Client: This site poses a mixed chemical problem. An exposed strand offers greasy side chains and open backbone, while acidic residues sit close by on a loop and a helix. A binder has to cover the first without leaving the charges unanswered. The target is the dinitrogenase iron-molybdenum cofactor biosynthesis domain-containing protein from Campylobacterales, and the binder is a small helical protein.

Target sequence: MIAIPMHTKDATTLCDLYGKAPYFALLDETSGVFSVVENATQGEGPKCAKFLKSLGVDSTIFYHMGEGVYRAFEQHAISVYTAQHRYVSIDEIFINWGRFTQLDSTNFNELLDPGEGQSCQCGCH

Starting binder sequence: SEEKAENILHYLDYRFRNIKISDEDWEKIKRFLREGKDEELIEYLKERFGKDLDESFFKALEKRLSQ

Predicted structure:
């Protein structure tokens, strides 16, 4: 099951800033069955990994993610994928799930972009 | 199947929250799903809502229908 950060409960594209996402879409990558849940851990980005794991999440996808959030996902055995582009849709994620790059110890620094400007859990919107 | 049709209807209900749709259009969509008229459903959506729905939506819908 894939967690997709959402800016609103009605959004169709992933939220730019992972740690500040007020909602998650929970998508079954095989069937396409999905639901939307509130992010009970908003404002405490690294805690979202435990929250999502408790819901049965095993994978997530982001555009911008803080290193602390990434490490929390790693600690909870949640696989982390980069969308590489802004505004990737839930539909694109569903049809292309095998084509996103997974983060690991060899690439996370480059793909998180944690050293560029004010890298944070979530900026303004 | 009925479970598949219900799951797709749930997805479409979510997707159309930000798209103007009439009750008449919605009833036609439900009918196509219930009757298993998948190609007719896709053609109807492309004709009526193609401006509001992109290629990724239709590919995702086809993938759901083929389950």
């Amino acid at each position: 099951m894939i967690a997709i950060p959402m800016h609103t409960k009605d959004a169709t594209t992933l939220c730019d800033l992972y740690g500040k996402a007020p909602y998650f879409a929970l998508l079954d990558e095989t069937s396409g069955v999905f639901s939307v849940v509130e992010n009970a851990t908003q404002g405490e980005g690294p805690k979202c990994a435990k929250f999502l794991k408790s819901l049965g999440v095993d994978s997530t996808i982001f555009y911008h993610m803080g290193e602390g959030v990434y490490r929390a996902f790693e600690q909870h055995a949640i696989s982390v994928y980069t969308a590489q582009h802004r505004y990737v849709s839930i539909d694109e994620i569903f049809i292309n799930w095998g084509r996103f790059t997974q983060l690991d110890s060899t690439n996370f620094n480059e793909l998180l972009d944690p050293g560029e400007g004010q890298s944070c859990q979530c900026g303004c919107h | 199947s009925e479970e598949k049709a219900e799951n797709i209807l749930h997805y479409l209900d979510y997707r159309f929250r930000n798209i103007k749709i009439s009750d008449e259009d919605w009833e036609k969509i439900k009918r196509f799903l219930r009757e298993g008229k998948d190609e007719e459903l896709i053609e109807y959506l492309k004709e009526r809502f193609g401006k509001d729905l992109d290629e990724s939506f239709f590919k995702a819908l086809e993938k759901r229908l083929s389950q």

What should I keep in mind about the evidence?

Consultant: The structures are computed models, and every effect on binding described here comes from a calculation on the interface, not from an experiment. The starting binder is the first reference. A mutant replaces it only if it is predicted to be better.

Client: Begin with R64L, in the binder's fourth helix. What does it do?

Consultant: It is predicted to be strongly deleterious, so the reference stays. In the reference, Arg64 hydrogen-bonds to the backbone of the target's Gly32 and packs against Gly32 and Phe94. With leucine, the model no longer places the binder reliably, so no replacement contacts can be read. A likely reason is that leucine has neither the charge nor the hydrogen-bonding ability of arginine.

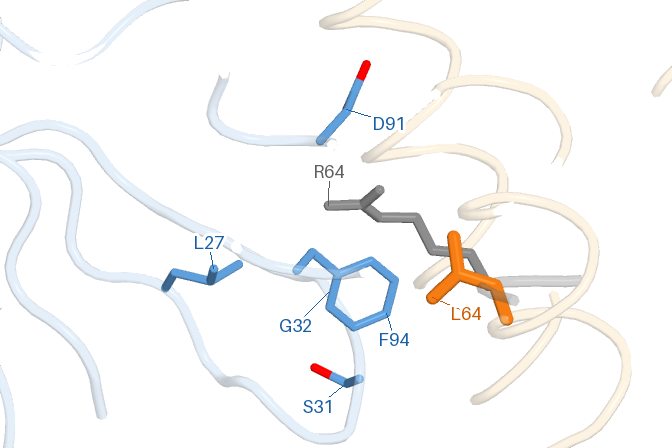
R64L on the binder, with the old side chain in gray, the new one in orange and the target's Leu27, Ser31, Gly32, Asp91 and Phe94 in blue. Here and below, any dashes link polar atoms that lie close in one sampled model; some don't hold up in repeat predictions, and the text doesn't count them.

Client: Next, N7Q, in the first helix. Is a longer amide acceptable there?

Consultant: No, the mutant underperforms the reference in silico, by a plain margin, and is not carried forward. Asn7 packs on the target's Val33, and so does Gln7. The contacts therefore don't explain the loss. One can only suspect that the larger polar side chain suits this greasy neighbor less well.

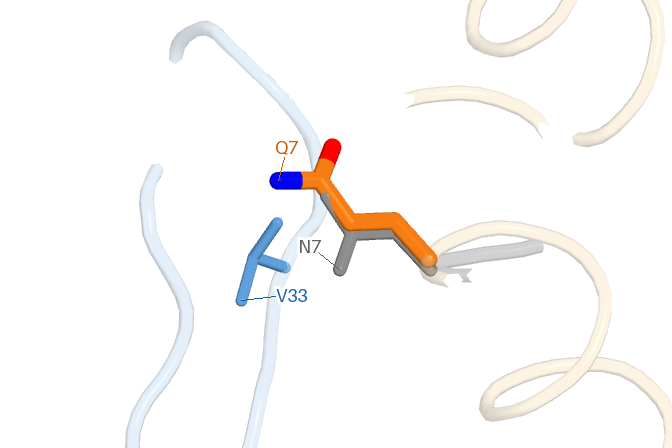
N7Q on the binder, beside the target's Val33.

Client: What about S66A, near the binder's C-terminal end?

Consultant: It is predicted to be neutral, and the reference is unchanged. Neither Ser66 nor Ala66 keeps a steady contact with the target. Swapping one small side chain for another away from the interface would be expected to matter little.

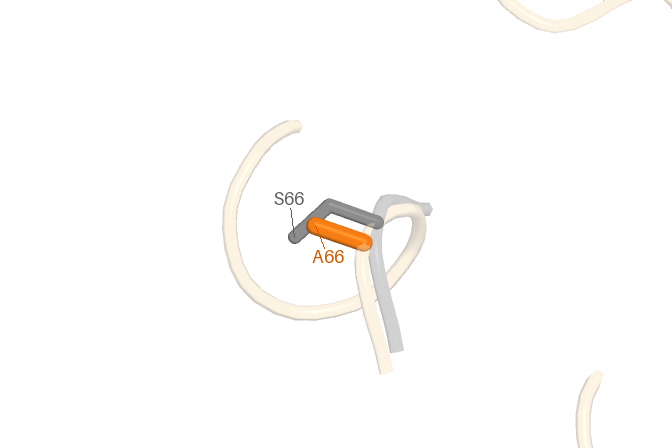
S66A on the binder, where no target residue is close enough to be drawn.

Client: Now a triple mutant: Y11F, S56L and R64L. How does it compare?

Consultant: Predicted affinity is far lower, and the reference holds. Tyr11 packs on the target's Phe34 and hydrogen-bonds to its Asp91; Phe11 packs on Gly32 and Phe94 instead. Residue 56 stays at the margin of the target's Ser89, Asp91, Glu92 and Ile95 as either serine or leucine. Leu64 packs on Ser31 and Phe94, without arginine's hydrogen bond.

The binder also shifts on the target. Arg15 now hydrogen-bonds to the backbone of Gly32 and packs on Phe34, and Ala60 reaches Phe94, but Asn7 loses Val33, His10 loses its hydrogen bond to the backbone of Phe34, and Tyr14 loses Asp10. The lost polar contacts probably outweigh the new packing, though the three mutations can't be separated.

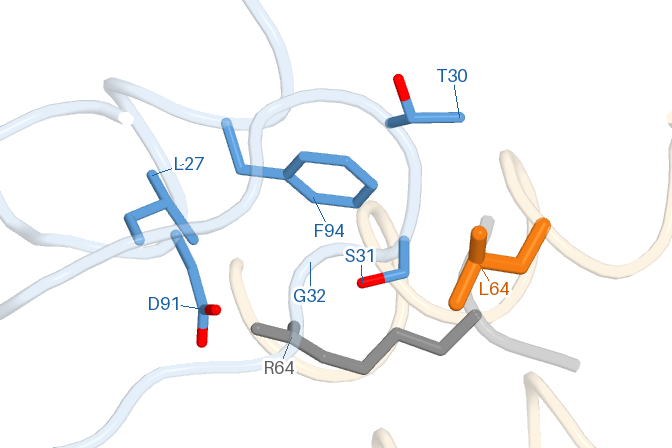
R64L within the triple mutant, with the target's Leu27, Thr30, Ser31, Gly32, Asp91 and Phe94.

Client: Then Y14Q together with R64L?

Consultant: This double mutant is predicted to be neutral, so it doesn't displace the reference. Tyr14 packs on the target's Asp10, Phe34 and Val36 and hydrogen-bonds to the backbone of Ala11. Gln14 packs on Phe34 and hydrogen-bonds to its backbone, while Leu64 packs on Ser31 and Phe94.

The binder shifts here too. Arg15 gains a hydrogen bond to the backbone of Gly32 and packing on Phe34. Tyr11 trades Phe34 for Gly32, and the contacts of Asn7 with Val33 and of His10 with the backbone of Phe34 disappear. Arg15 may partly stand in for the missing Arg64, but that exchange also occurs in the triple mutant, so it can't be sufficient by itself.

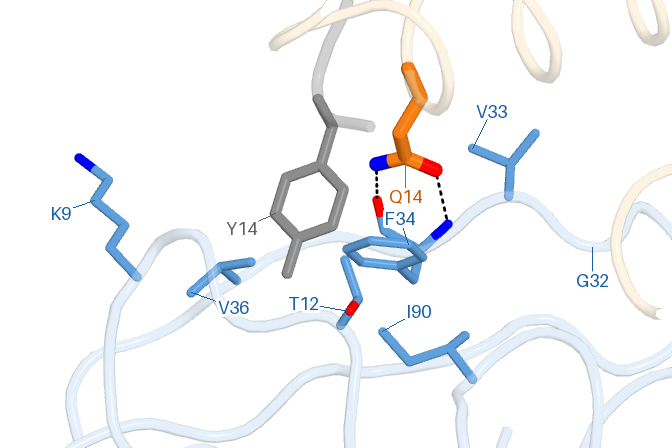
Y14Q within the double mutant, with the target's Lys9, Thr12, Gly32, Val33, Phe34, Val36 and Ile90.

Client: Take L45I in the third helix with S56Y in the fourth.

Consultant: The pair is predicted to be neutral; the reference remains. Residue 45 has no steady contact with the target before or after. Ser56 only grazes the target's acidic helix, whereas Tyr56 packs on Asp91, Glu92 and Ile95. Tyr14 also gains Ile90, and both Ala60 and Lys63 gain Ile95. More contact brings no predicted advantage, and the contacts don't show why.

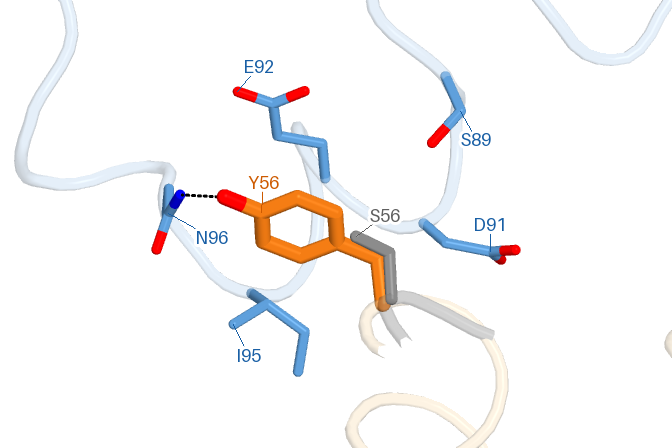
S56Y on the binder, with the target's Ser89, Asp91, Glu92, Ile95 and Asn96.

Client: And S56Y with Y14Q and R17A?

Consultant: That combination is predicted to be strongly deleterious, and the reference stands. Tyr56 makes the same packing contacts as before, and Gln14 again packs on the target's Phe34 and hydrogen-bonds to its backbone. Arg17 forms a salt bridge with the target's Asp10 and packs on it; Ala17 keeps only the packing.

Ala60 gains Phe94 and Ile95, and Lys63 gains Ile95, yet His10 and Lys63 lose their hydrogen bonds to the backbones of Phe34 and Phe94. The thinner polar network is a plausible cause, but no single mutation can be blamed.

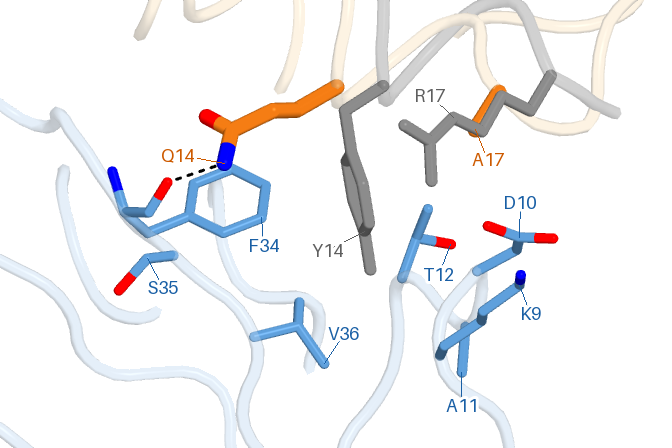
Y14Q and R17A on the binder, with the target's Lys9, Asp10, Ala11, Thr12, Phe34, Ser35 and Val36.

Client: What if Y14H is made alone?

Consultant: It comes out neutral in silico, leaving the reference in place. His14 still packs on the target's Asp10 and Phe34, but gives up Val36 and hydrogen-bonds to the backbone of Lys9 rather than Ala11.

Around it, Tyr11 gains packing on Asp91, Arg64 gains a salt bridge with Asp91, and the binder's Asp54 no longer sits near that like charge. Against this, His10 loses the backbone of Phe34 and Arg15 loses its packing on Thr12. The gains and losses may roughly cancel, since histidine is also aromatic and polar.

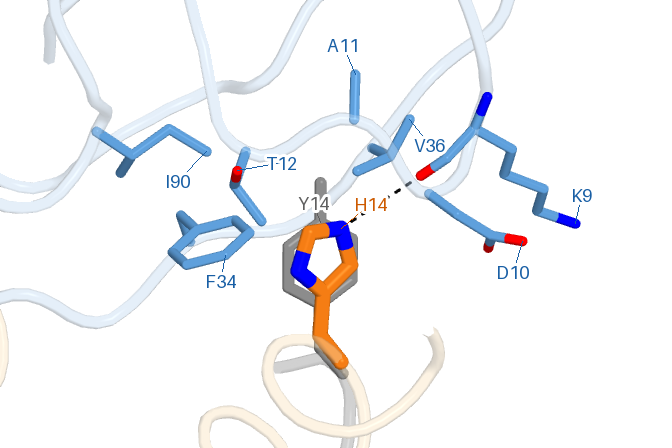
Y14H on the binder, with the target's Lys9, Asp10, Ala11, Thr12, Phe34, Val36 and Ile90.

Client: Y11F again, this time with D52Y in the third helix?

Consultant: Predicted affinity is much lower, so nothing is carried forward. Phe11 keeps the packing on the target's Phe34 but loses the hydrogen bond to Asp91. Residue 52 has no steady target contact as aspartate or tyrosine. The missing hydroxyl of Tyr11 is the likelier culprit, although D52Y can't be cleared without a test of its own.

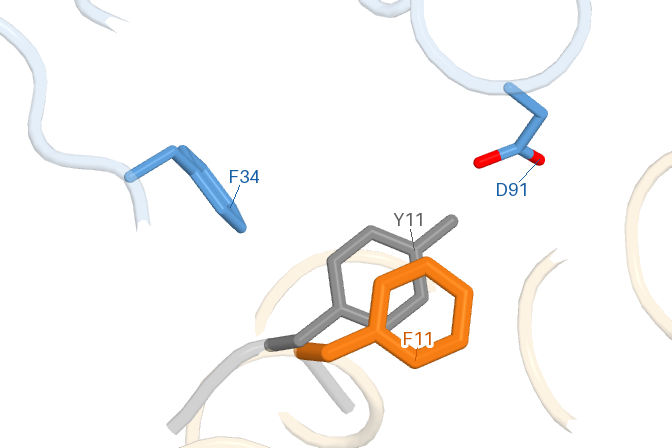
Y11F on the binder, with the target's Phe34 and Asp91.

Client: Suppose position 11 becomes polar without a ring: Y11Q, paired with F57L.

Consultant: The double mutant strongly underperforms in silico, and the reference is kept. Tyr11 provides packing on the target's Phe34 and the hydrogen bond to Asp91, while Phe57 has only slight contact with Asp91. The mutant's placement is too uncertain to assign new contacts. Glutamine lacks the aromatic ring, which may be part of the problem, but the two mutations are not separated.

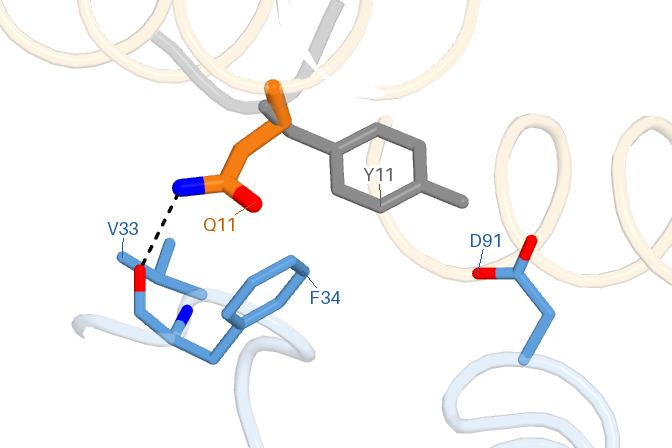
Y11Q on the binder, with the target's Val33, Phe34 and Asp91.

Client: Now R17Q alone, on the first helix?

Consultant: It is predicted to be beneficial, by a plain margin, and becomes the new reference. Arg17 has a salt bridge with the target's Asp10 and packs on it; Gln17 only brushes that residue. In exchange, the neighboring Asn18 gains a hydrogen bond to Asp10. That new bond may compensate for the lost salt bridge, though the contacts don't fully explain a net gain.

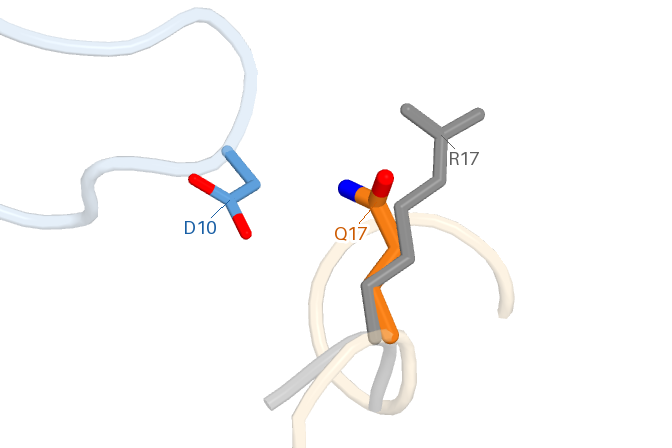
R17Q on the binder, beside the target's Asp10.

Client: From that reference, try N18D, A60G and K63Q together.

Consultant: The triple mutant is predicted to be strongly deleterious, so Gln17 is retained and these three are not. Asn18 loses its hydrogen bond to the target's Asp10, and Asp18 has no steady contact. Ala60 packs on Asp91, whereas Gly60 has only a slight contact with Val33. Lys63 hydrogen-bonds to the backbone of Phe94 and packs on that residue; Gln63 does both with Phe34 instead.

The binder adopts a different pose altogether. Placing an aspartate where the reference meets Asp10 would invite charge repulsion, a reasonable suspicion but not an isolated cause.

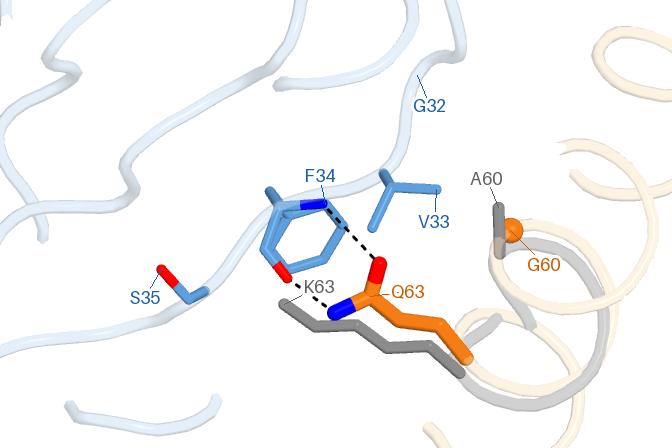
K63Q and A60G, with the old binder laid onto the new pose and the target's Gly32, Val33, Phe34 and Ser35 shown.

Client: Q17P, K63I and Q67F?

Consultant: This mutant is far worse in silico, and the reference doesn't change. The reference has Gln17 lightly touching the target's Asp10, Lys63 bonded to the backbone of Phe94 and packed on it, and Gln67 hydrogen-bonded to the backbone of Thr30. None of the replacements can be placed with confidence. Proline tends to disrupt a helix, which could account for much of the damage, but the other two mutations remain unresolved.

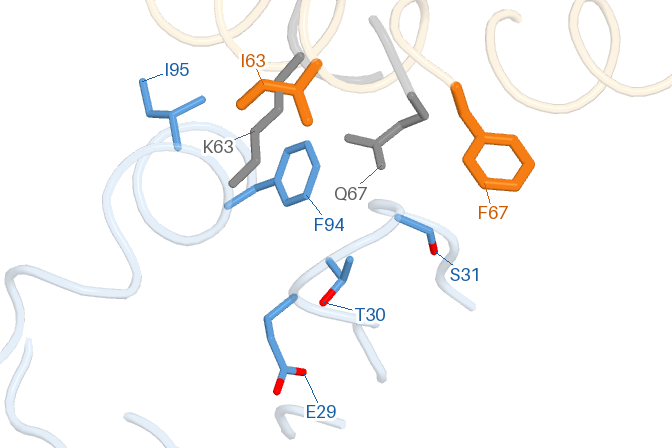
K63I and Q67F, with the mutant laid onto the earlier design's pose and the target's Glu29, Thr30, Ser31, Phe94 and Ile95 shown.

Client: What about Y14V, R15M and R64T?

Consultant: Predicted affinity falls sharply; the reference survives. Tyr14 covers the target's Asp10, Phe34 and Val36 and bonds to the backbone of Ala11. Arg15 packs on Thr12 and forms a salt bridge with Asp91, and Arg64 holds the backbone of Gly32 while packing on Gly32 and Phe94. The mutant has no dependable placement. Removing two positive charges beside an acidic site is a likely contributor, but the individual shares are unknown.

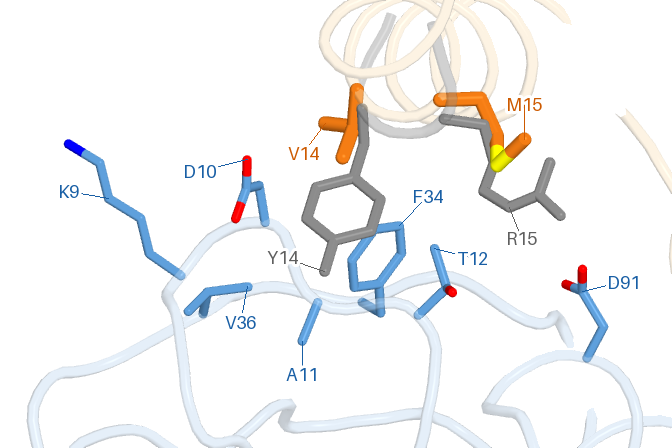
Y14V and R15M, with the mutant laid onto the earlier design's pose and the target's Lys9, Asp10, Ala11, Thr12, Phe34, Val36 and Asp91 shown.

Client: A milder version, then: Y14F with R64T.

Consultant: It is still predicted to be strongly deleterious, and the reference stays put. Phe14 preserves the ring but not the hydroxyl of Tyr14, and Thr64 is shorter than arginine and uncharged. Again the model gives no trustworthy position for either. Losing Arg64 is the more probable cause, given R64L alone, but this pair doesn't prove it.

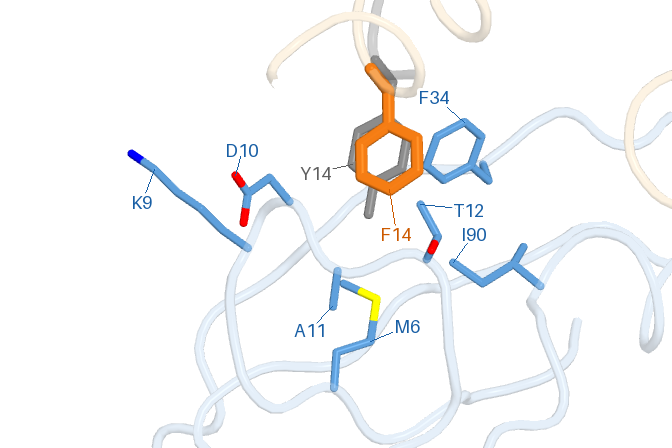
Y14F, with the mutant laid onto the earlier design's pose and the target's Met6, Lys9, Asp10, Ala11, Thr12, Phe34 and Ile90 shown.

Client: Consider N7I, I8T and Q67F together.

Consultant: The mutant plainly outperforms in silico and becomes the new reference, with all three mutations carried forward. Ile7 packs on the target's Val33, as Asn7 does. Residue 8 makes no steady target contact in either form. Phe67 gives up the hydrogen bond to the backbone of Thr30 but packs on Thr30 and Ser31.

Elsewhere, Tyr11 gains packing on Asp91, and Lys63 gains a hydrogen bond to the backbone of Glu29. A greasy isoleucine beside Val33 is a sensible match, but the benefit belongs to the set.

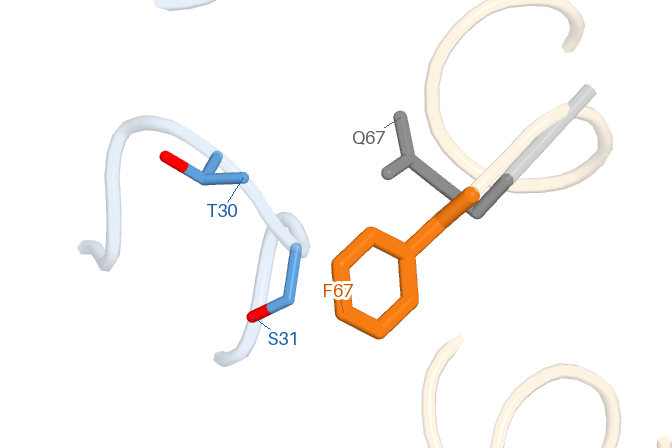
Q67F on the binder, with the target's Thr30 and Ser31.

Client: And from there, F57S with F67L?

Consultant: The pair is predicted to be beneficial, again by a plain margin, and it becomes the reference. Phe57 only skims the target's Asp91; Ser57 hydrogen-bonds to it. Leu67 has no steady contact, so Phe67's packing on Thr30 and Ser31 is gone. The binder's Asp54 also no longer sits close to Asp91. A small polar residue facing an acidic one probably helps, although F67L isn't tested separately.

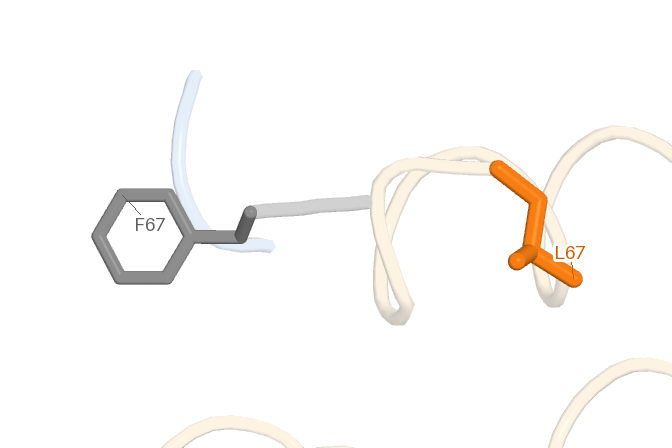
F67L, with the old binder laid onto the new pose and no target residue close enough to be drawn.

Client: Which design stands at the end, and how does it compare with the start?

Consultant: This last mutant is the overall best, and its predicted advantage over the starting binder is large. It carries N7I, I8T, R17Q, F57S and, at position 67, leucine in place of the original glutamine. Its interface is modelled with confidence.

Final binder sequence: SEEKAEITLHYLDYRFQNIKISDEDWEKIKRFLREGKDEELIEYLKERFGKDLDESSFKALEKRLSL

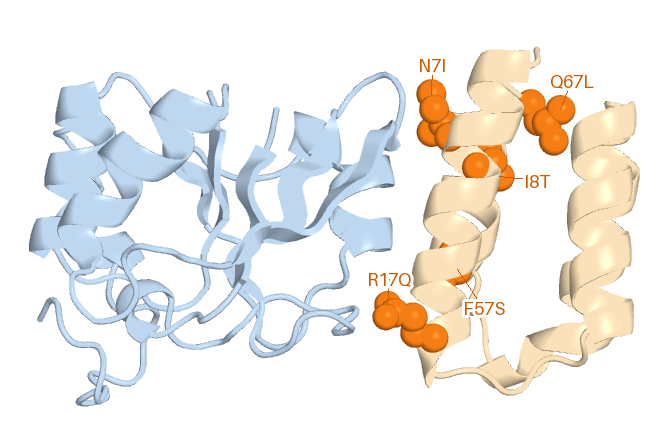
The whole final complex, with the target in pale blue, the binder in pale orange and the side chains that differ from the start as orange spheres.

Client: So what does this target want from a binder?

Consultant: The predictions favor an aromatic residue with a hydroxyl at position 11, where tyrosine packs on the target's Phe34 and bonds to Asp91. Phenylalanine and glutamine there appear only in strongly deleterious mutants, always with partners. Position 64 favors arginine, which holds the backbone of Gly32 and packs on Phe94. Leucine alone is strongly deleterious, and only the shifted pose with Y14Q escapes that penalty.

Position 14 is more forgiving: tyrosine remains in the best design, but histidine is neutral alone. Arg15, which pairs with Asp91, and Lys63, which reaches the backbones of Glu29 and Phe94, look worth keeping, though their replacements are tested only in combinations.

Near Asp10, the predictions favor neutral, polar residues: glutamine at 17 and asparagine at 18. Avoid proline at 17 and an added negative charge at 18, with the caution that both come from multiple mutants. Beside Val33, position 7 seems to prefer greasy isoleucine, while glutamine is deleterious alone. At 57, serine facing Asp91 looks better than a greasy side chain, again without an isolated test.

Positions 56 and 66 offer little predicted return, and the best residue at 67 remains open. Above all, extra contact is not a goal in itself: the predictions reward greasy packing on the strand combined with polar or positively charged partners for its backbone and the nearby acids.